# Side-chain replacements in a nanobody against FeoA

The target is the Fe2+ transport system protein FeoA from Actinomycetospora.

Target sequence: MRVPEITDATVRPLDQWPVGTRGVLRAVRAAGPRRRRLAELGFVPGAAVEVVGRGAGGLVVGVNADARVAIDRAGAEELWVAGHD

Starting nanobody, numbered sequentially along the chain: QVQLVESGGGSVQAGGSLRLSCVASGDTESIDLMGWFRQAPGKEREGVAALFRLFGGKYYADSVKGRFTVSLDNAKNTVYLQMNSLKPEDTALYYCAAGVLREESSNEAKLRVYWGQGTQVTVSA

Computed backbone of the complex, before any changes:
């Protein structure tokens, strides 16, 4: 189903979810220019995301089960996700 | 708390159009997602269309793409579903839903979902 799942959930910044977490992006808490850049990478509310890896400077995130994108620590704090624990 | 009131349902012949409305009231500033779901007799409830209020896209079930359009009037806290080229298969009870996102701490928010009571759409052959 293409319509996002709509159920009660806990939502946290992406850096607060362990590697392997899958979920739906619910909010992008970034300023206009950064929000636009994140959107160009596929990070818009409703996108499916997965935490693929974690390093010193940020995360590697799977977007819509296709692309893998490196994001910095600021991005990992700005992308708020309803995750499956 | 958020209350949702649907309107605009009714009976129409195949090929016709209807426009559903859903007015949100109460604590509406925290709504981040509004959408439409439907349930036909003997079937599970399914998502029809949804949109995120800020900076998100619109989402549609494959069965309604190109025929239905979801839109939002923020000033009126109203989400609409324009249904064109209606088919008998579109017959169902249509529900409005709203996702409310509330910050709990610097690292946590809670999503609560509110539902309307539904409005019936019946499409005759």

All structures and outcomes here come from computational prediction and scoring of the interface, and none has been confirmed by experiment.

## Step 1: L33P

The replacement L33P, in the binder's CDR1, is superior to the starting design by the score and is carried forward. Leucine rests against target I6, whereas proline touches both I6 and R26. Elsewhere, binder Y59, A109 and L111 lose their packing with target V3, W80 and A9, respectively. The added contact, or a stiffer loop, may outweigh these losses.

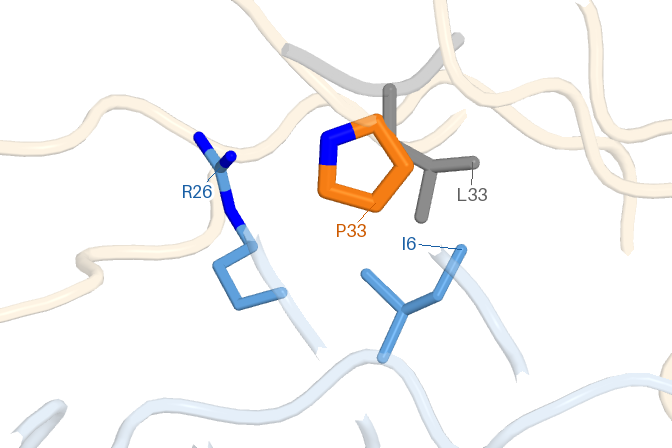
L33P beside target I6 and R26, with the old side chain in gray, the new one in orange and target residues in blue. Each close-up shows one of several predicted models, with close polar atoms joined by dashes; some don't hold up in repeat predictions, and the text doesn't count them.

## Step 2: L101W

In CDR3, L101W scores about level with the best design so far, so leucine stays. Tryptophan keeps the contact with target V11 and extends to R26 and A27. Covering more of the target does not necessarily improve a design.

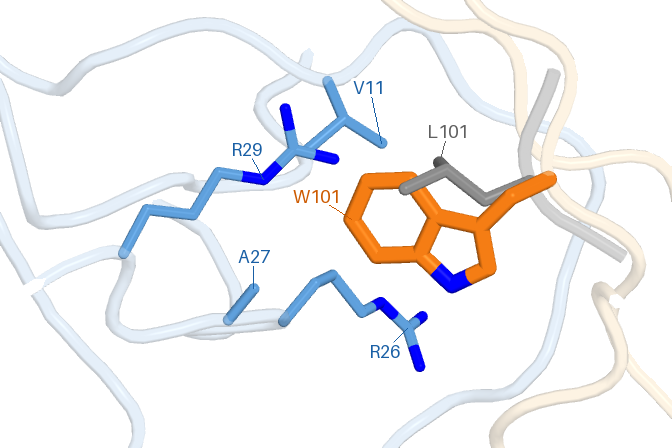
L101W with target V11, R26, A27 and R29.

## Step 3: F52W

F52W, in CDR2, is predicted to destabilize the complex greatly and is discarded. Phenylalanine lies against target P4, P45 and G46. Tryptophan trades P4 for R26, and binder Y59 loses its contact with target G46. The double ring may be too bulky to sit well between these target loops.

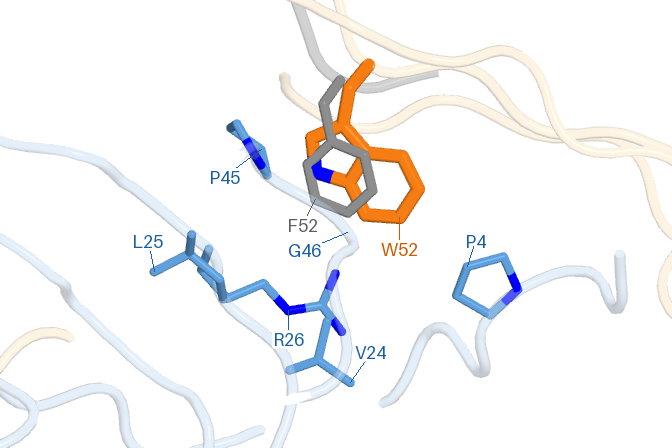
F52W among target P4, R26, P45 and G46.

## Step 4: R112N

The CDR3 replacement R112N leaves predicted stability essentially unchanged and is not kept. Although arginine forms a salt bridge with target D8 in the starting design, it only grazes D8 in the best design so far. Asparagine does the same, so there seems to be little to lose.

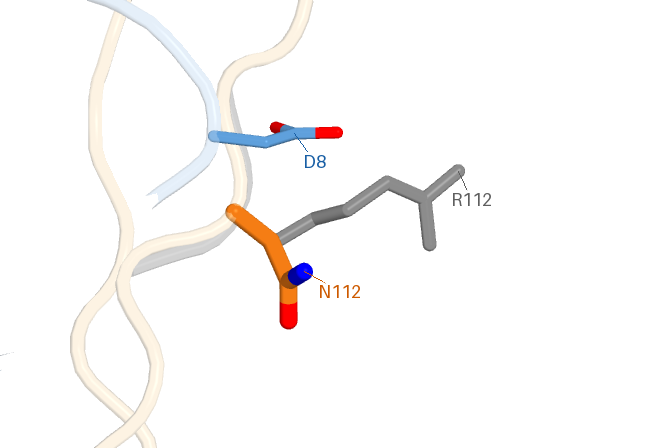
R112N near target D8.

## Step 5: F52T

F52T is far inferior by the score, and phenylalanine remains. Threonine retains target P45 but no longer reaches P4 or G46. New contacts from binder F55 to target V44 and P45 do not make up the difference. A short, branched side chain probably cannot span the surface that the ring covers.

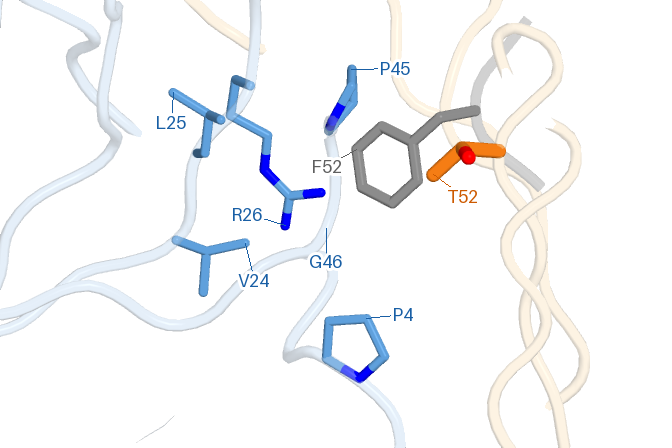
F52T with target P4, R26, P45 and G46.

## Step 6: L101Y

L101Y is predicted to destabilize the complex and is set aside. Tyrosine preserves leucine's contact with target V11 and adds R26, so the contacts do not explain the decline. Nor does size alone, since the larger tryptophan is tolerated.

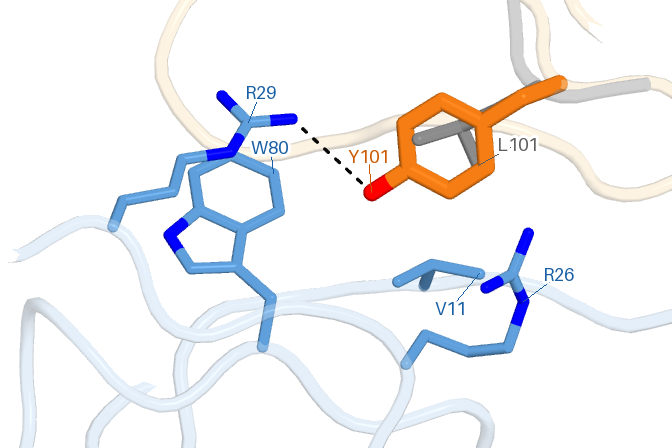
L101Y beside target V11, R26, R29 and W80.

## Step 7: N107P

With N107P in CDR3, the design is inferior by the score, so asparagine is retained. Asparagine touches target P13, and proline touches both P13 and Q16. Proline also restricts the backbone and removes its amide hydrogen, which may cost this loop more than the extra contact returns.

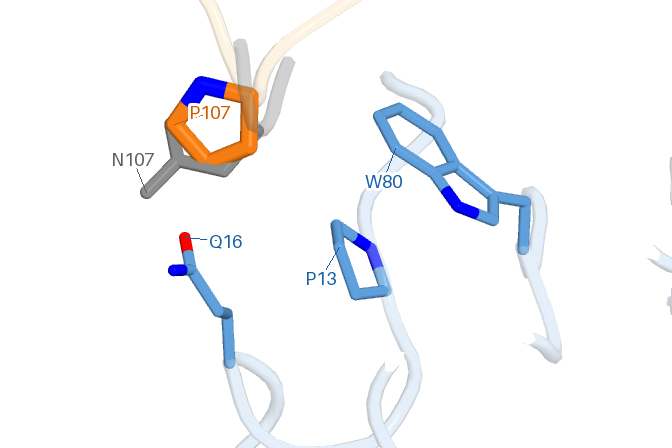
N107P near target P13, Q16 and W80.

## Step 8: F52Y

F52Y is predicted to stabilize the complex and joins L33P in the best design so far. Tyrosine meets the same target residues as phenylalanine: P4, P45 and G46. Keeping a six-membered aromatic ring plausibly preserves the fit, but no new contact accounts for the benefit of the hydroxyl group.

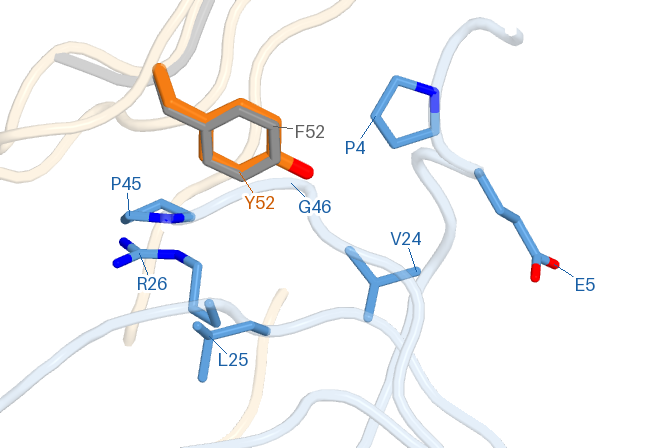
F52Y among target P4, E5, R26, P45 and G46.

## Step 9: L111P

The CDR3 replacement L111P is far inferior by the score and is rejected. The leucine backbone forms a hydrogen bond with the backbone of A9, in a target strand. With proline, the nanobody cannot be placed reliably on the target, so its contacts are unknown. A likely cause is that proline, which has no amide hydrogen and suits strands poorly, disrupts the pairing.

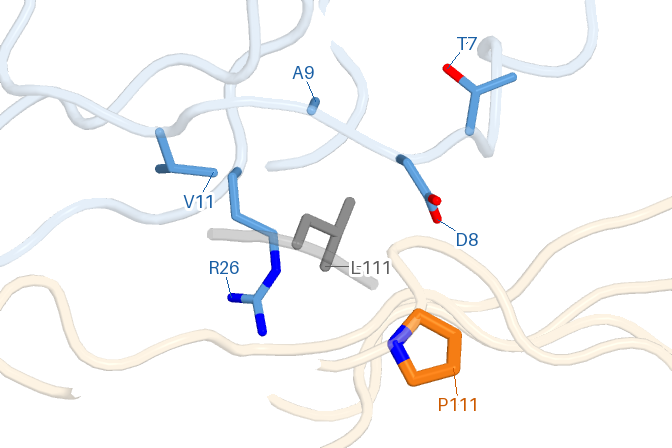
L111P laid onto the earlier design's pose, with target T7, D8, A9, V11 and R26.

## Step 10: Y52V

Y52V is predicted to destabilize the complex severely, and tyrosine stays. Like threonine, valine holds on to target P45 while giving up P4 and G46. Binder D32 and Y59 also lose their hydrogen bonds to target R26 and P45, respectively. Since polar and nonpolar short side chains both fare badly, the missing ring is the probable cause.

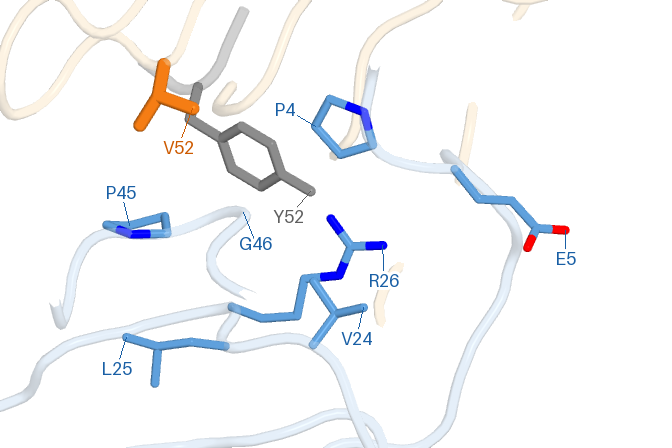
Y52V with target P4, R26, P45 and G46.

## Step 11: R112I

R112I is neither superior nor inferior by the score and is not adopted. Isoleucine, like arginine, makes only glancing contact with target D8. Charged, polar and hydrophobic residues all perform similarly here, suggesting that this side chain contributes little.

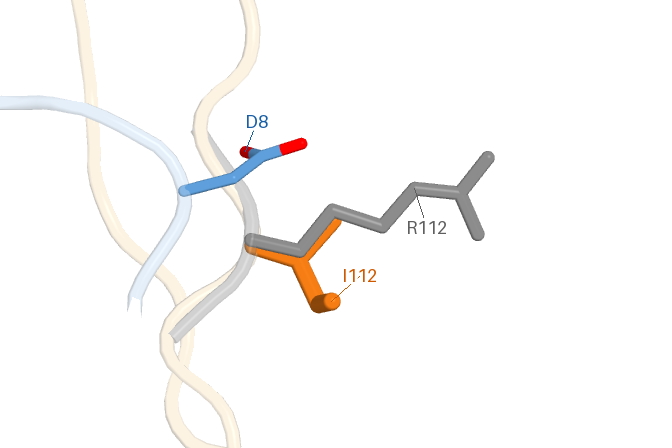
R112I beside target D8.

## Step 12: L101Y

Made in the design that now carries Y52, L101Y is again inferior by the score and is dropped. Here leucine already touches target V11 and R26. Tyrosine keeps both and adds a hydrogen bond to target R29, so the contacts once more leave the penalty unexplained.

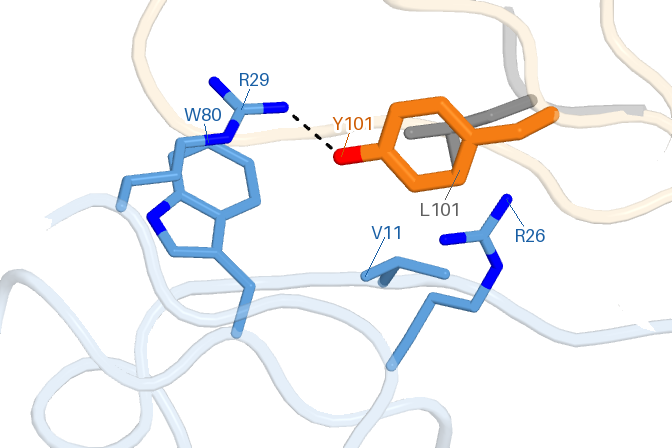
L101Y with target V11, R26, R29 and W80.

## Step 13: D32A

D32A, in CDR1, is predicted to destabilize the complex greatly and is not kept. Aspartate makes a backbone hydrogen bond to target R26, whereas alanine has no consistent contact. Binder L101 also loses its packing against R26, although binder Y52 gains a hydrogen bond to it. The negative charge may help position this arginine, with which D32 forms a salt bridge in the starting design.

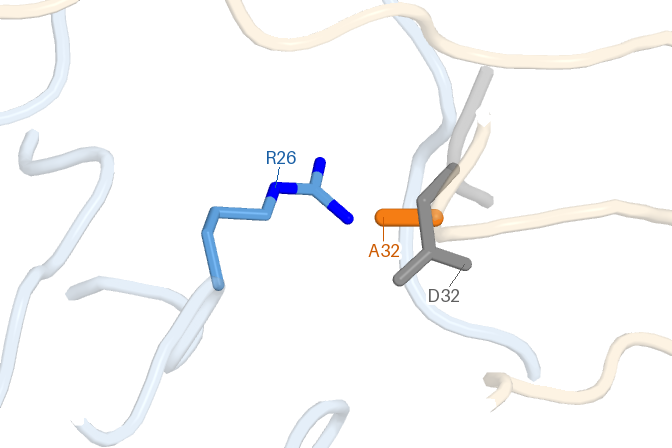
D32A beside target R26.

## Step 14: A50S

The CDR2 replacement A50S is inferior by the score, so alanine remains. Both residues only brush target V3, P4 and I6, but with serine, binder Y52 loses its contact with target P4. A hydroxyl group may be poorly suited to this nonpolar patch, or may disturb the nearby ring.

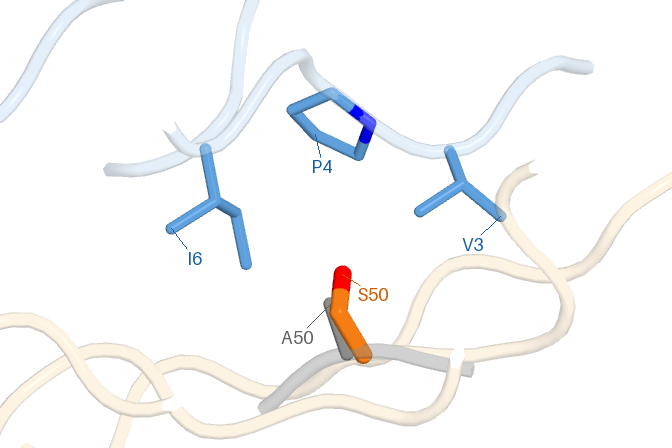
A50S near target V3, P4 and I6.

## Step 15: A109E

A109E, in CDR3, makes no appreciable difference to the score and is not carried forward. The main-chain hydrogen bond with target V11 persists, and glutamate adds packing on target W80 and a salt bridge with target R29. However, binder E103 loses its own bridge to R29, so one charge pair may simply substitute for another.

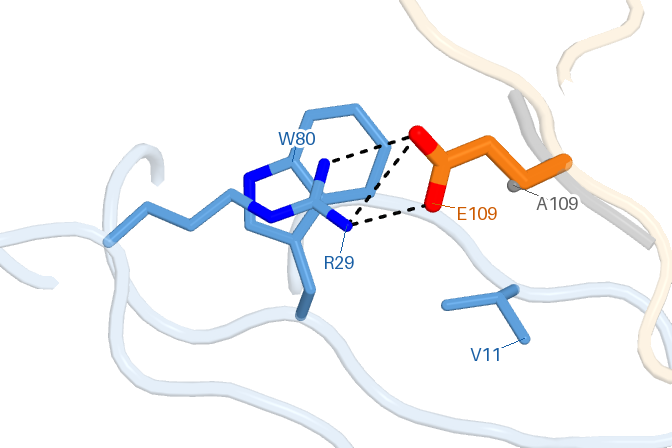
A109E with target V11, R29 and W80.

## Step 16: Y59Q

In CDR2, Y59Q is far inferior by the score and is discarded. Tyrosine lies against target M1, P4 and G46 and forms a hydrogen bond to the backbone of P45. Glutamine retains only the P4 packing and bonds to the G46 backbone instead. Binder D32 and L101 also lose contacts with target R26. A flexible amide apparently cannot stand in for the broad ring.

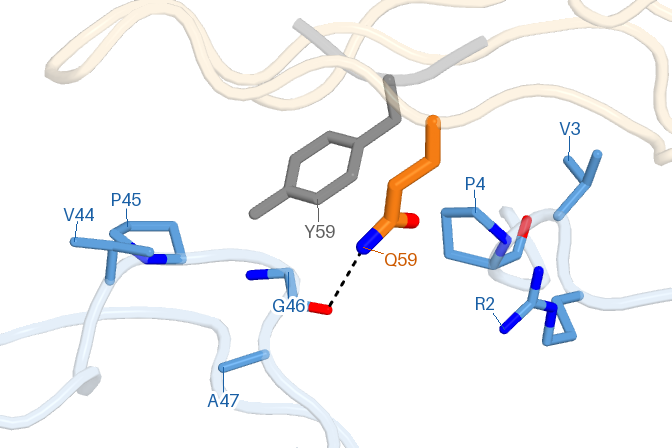
Y59Q among target R2, V3, P4, P45 and G46.

## Step 17: A109S

Predicted stability is about the same with A109S, and alanine stays. Serine preserves the main-chain bond with target V11, while the salt bridge between binder E103 and target R29 disappears. Together with A109E, this suggests that the backbone matters more than the side chain at this position.

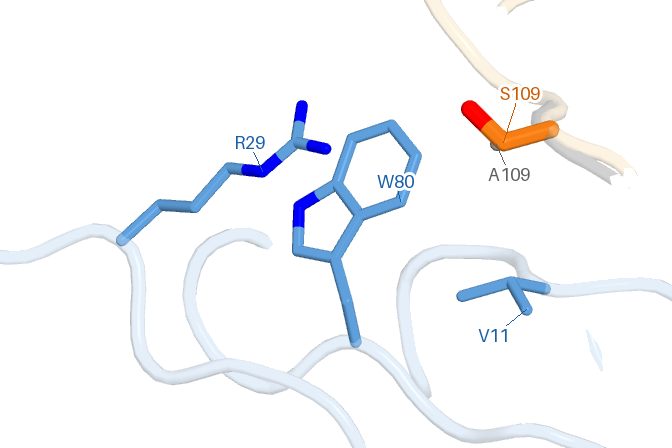
A109S beside target V11, R29 and W80.

## Step 18: D32N

D32N is predicted to destabilize the complex severely and is rejected. Asparagine loses the backbone hydrogen bond to target R26 and only skims target P45. Binder F55 and L101 lose their packing on target R35 and R26, respectively, and the hydrogen bond from binder Y59 shifts from target P45 to G46. Because asparagine is close to aspartate in size, this result and D32A both point to a need for the charge.

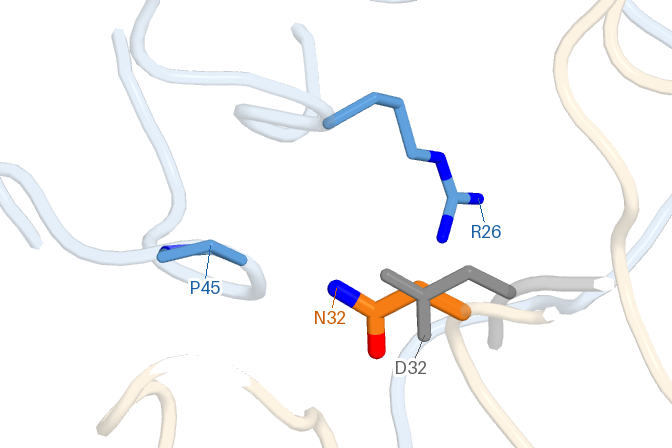
D32N near target R26 and P45.

## The final design and what FeoA wants from a binder

The best design overall carries L33P and F52Y. It is far superior to the start by the score, and its interface is predicted with confidence.

Final sequence: QVQLVESGGGSVQAGGSLRLSCVASGDTESIDPMGWFRQAPGKEREGVAALYRLFGGKYYADSVKGRFTVSLDNAKNTVYLQMNSLKPEDTALYYCAAGVLREESSNEAKLRVYWGQGTQVTVSA

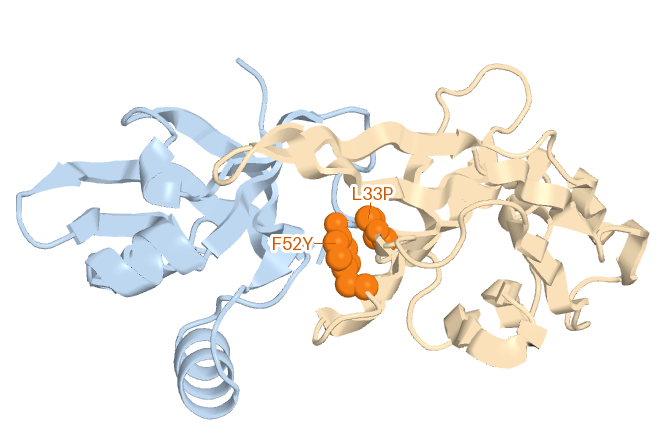
The final complex, with the target in pale blue, the binder in pale orange and the side chains that differ from the start as orange spheres.

The predictions favor aromatic rings against the target loops bearing P4, P45 and G46. At binder position 52, tyrosine is best and phenylalanine next, while tryptophan, threonine and valine are far inferior. Tyrosine is also strongly preferred to glutamine at 59. In CDR1, they favor aspartate at 32, near target R26, and proline at 33, against target I6.

In CDR3, the modelled interface relies on backbone pairing of binder A109 and L111 with target V11 and A9. Binder positions 109 and 112 tolerate the side chains tried but gain nothing from them, and position 101 accepts leucine or tryptophan. The predictions argue against proline at 107 or 111, tyrosine at 101, serine at 50 and neutral replacements at 32. Preserving the rings, the aspartate and the backbone pairing appears to matter more than adding contacts.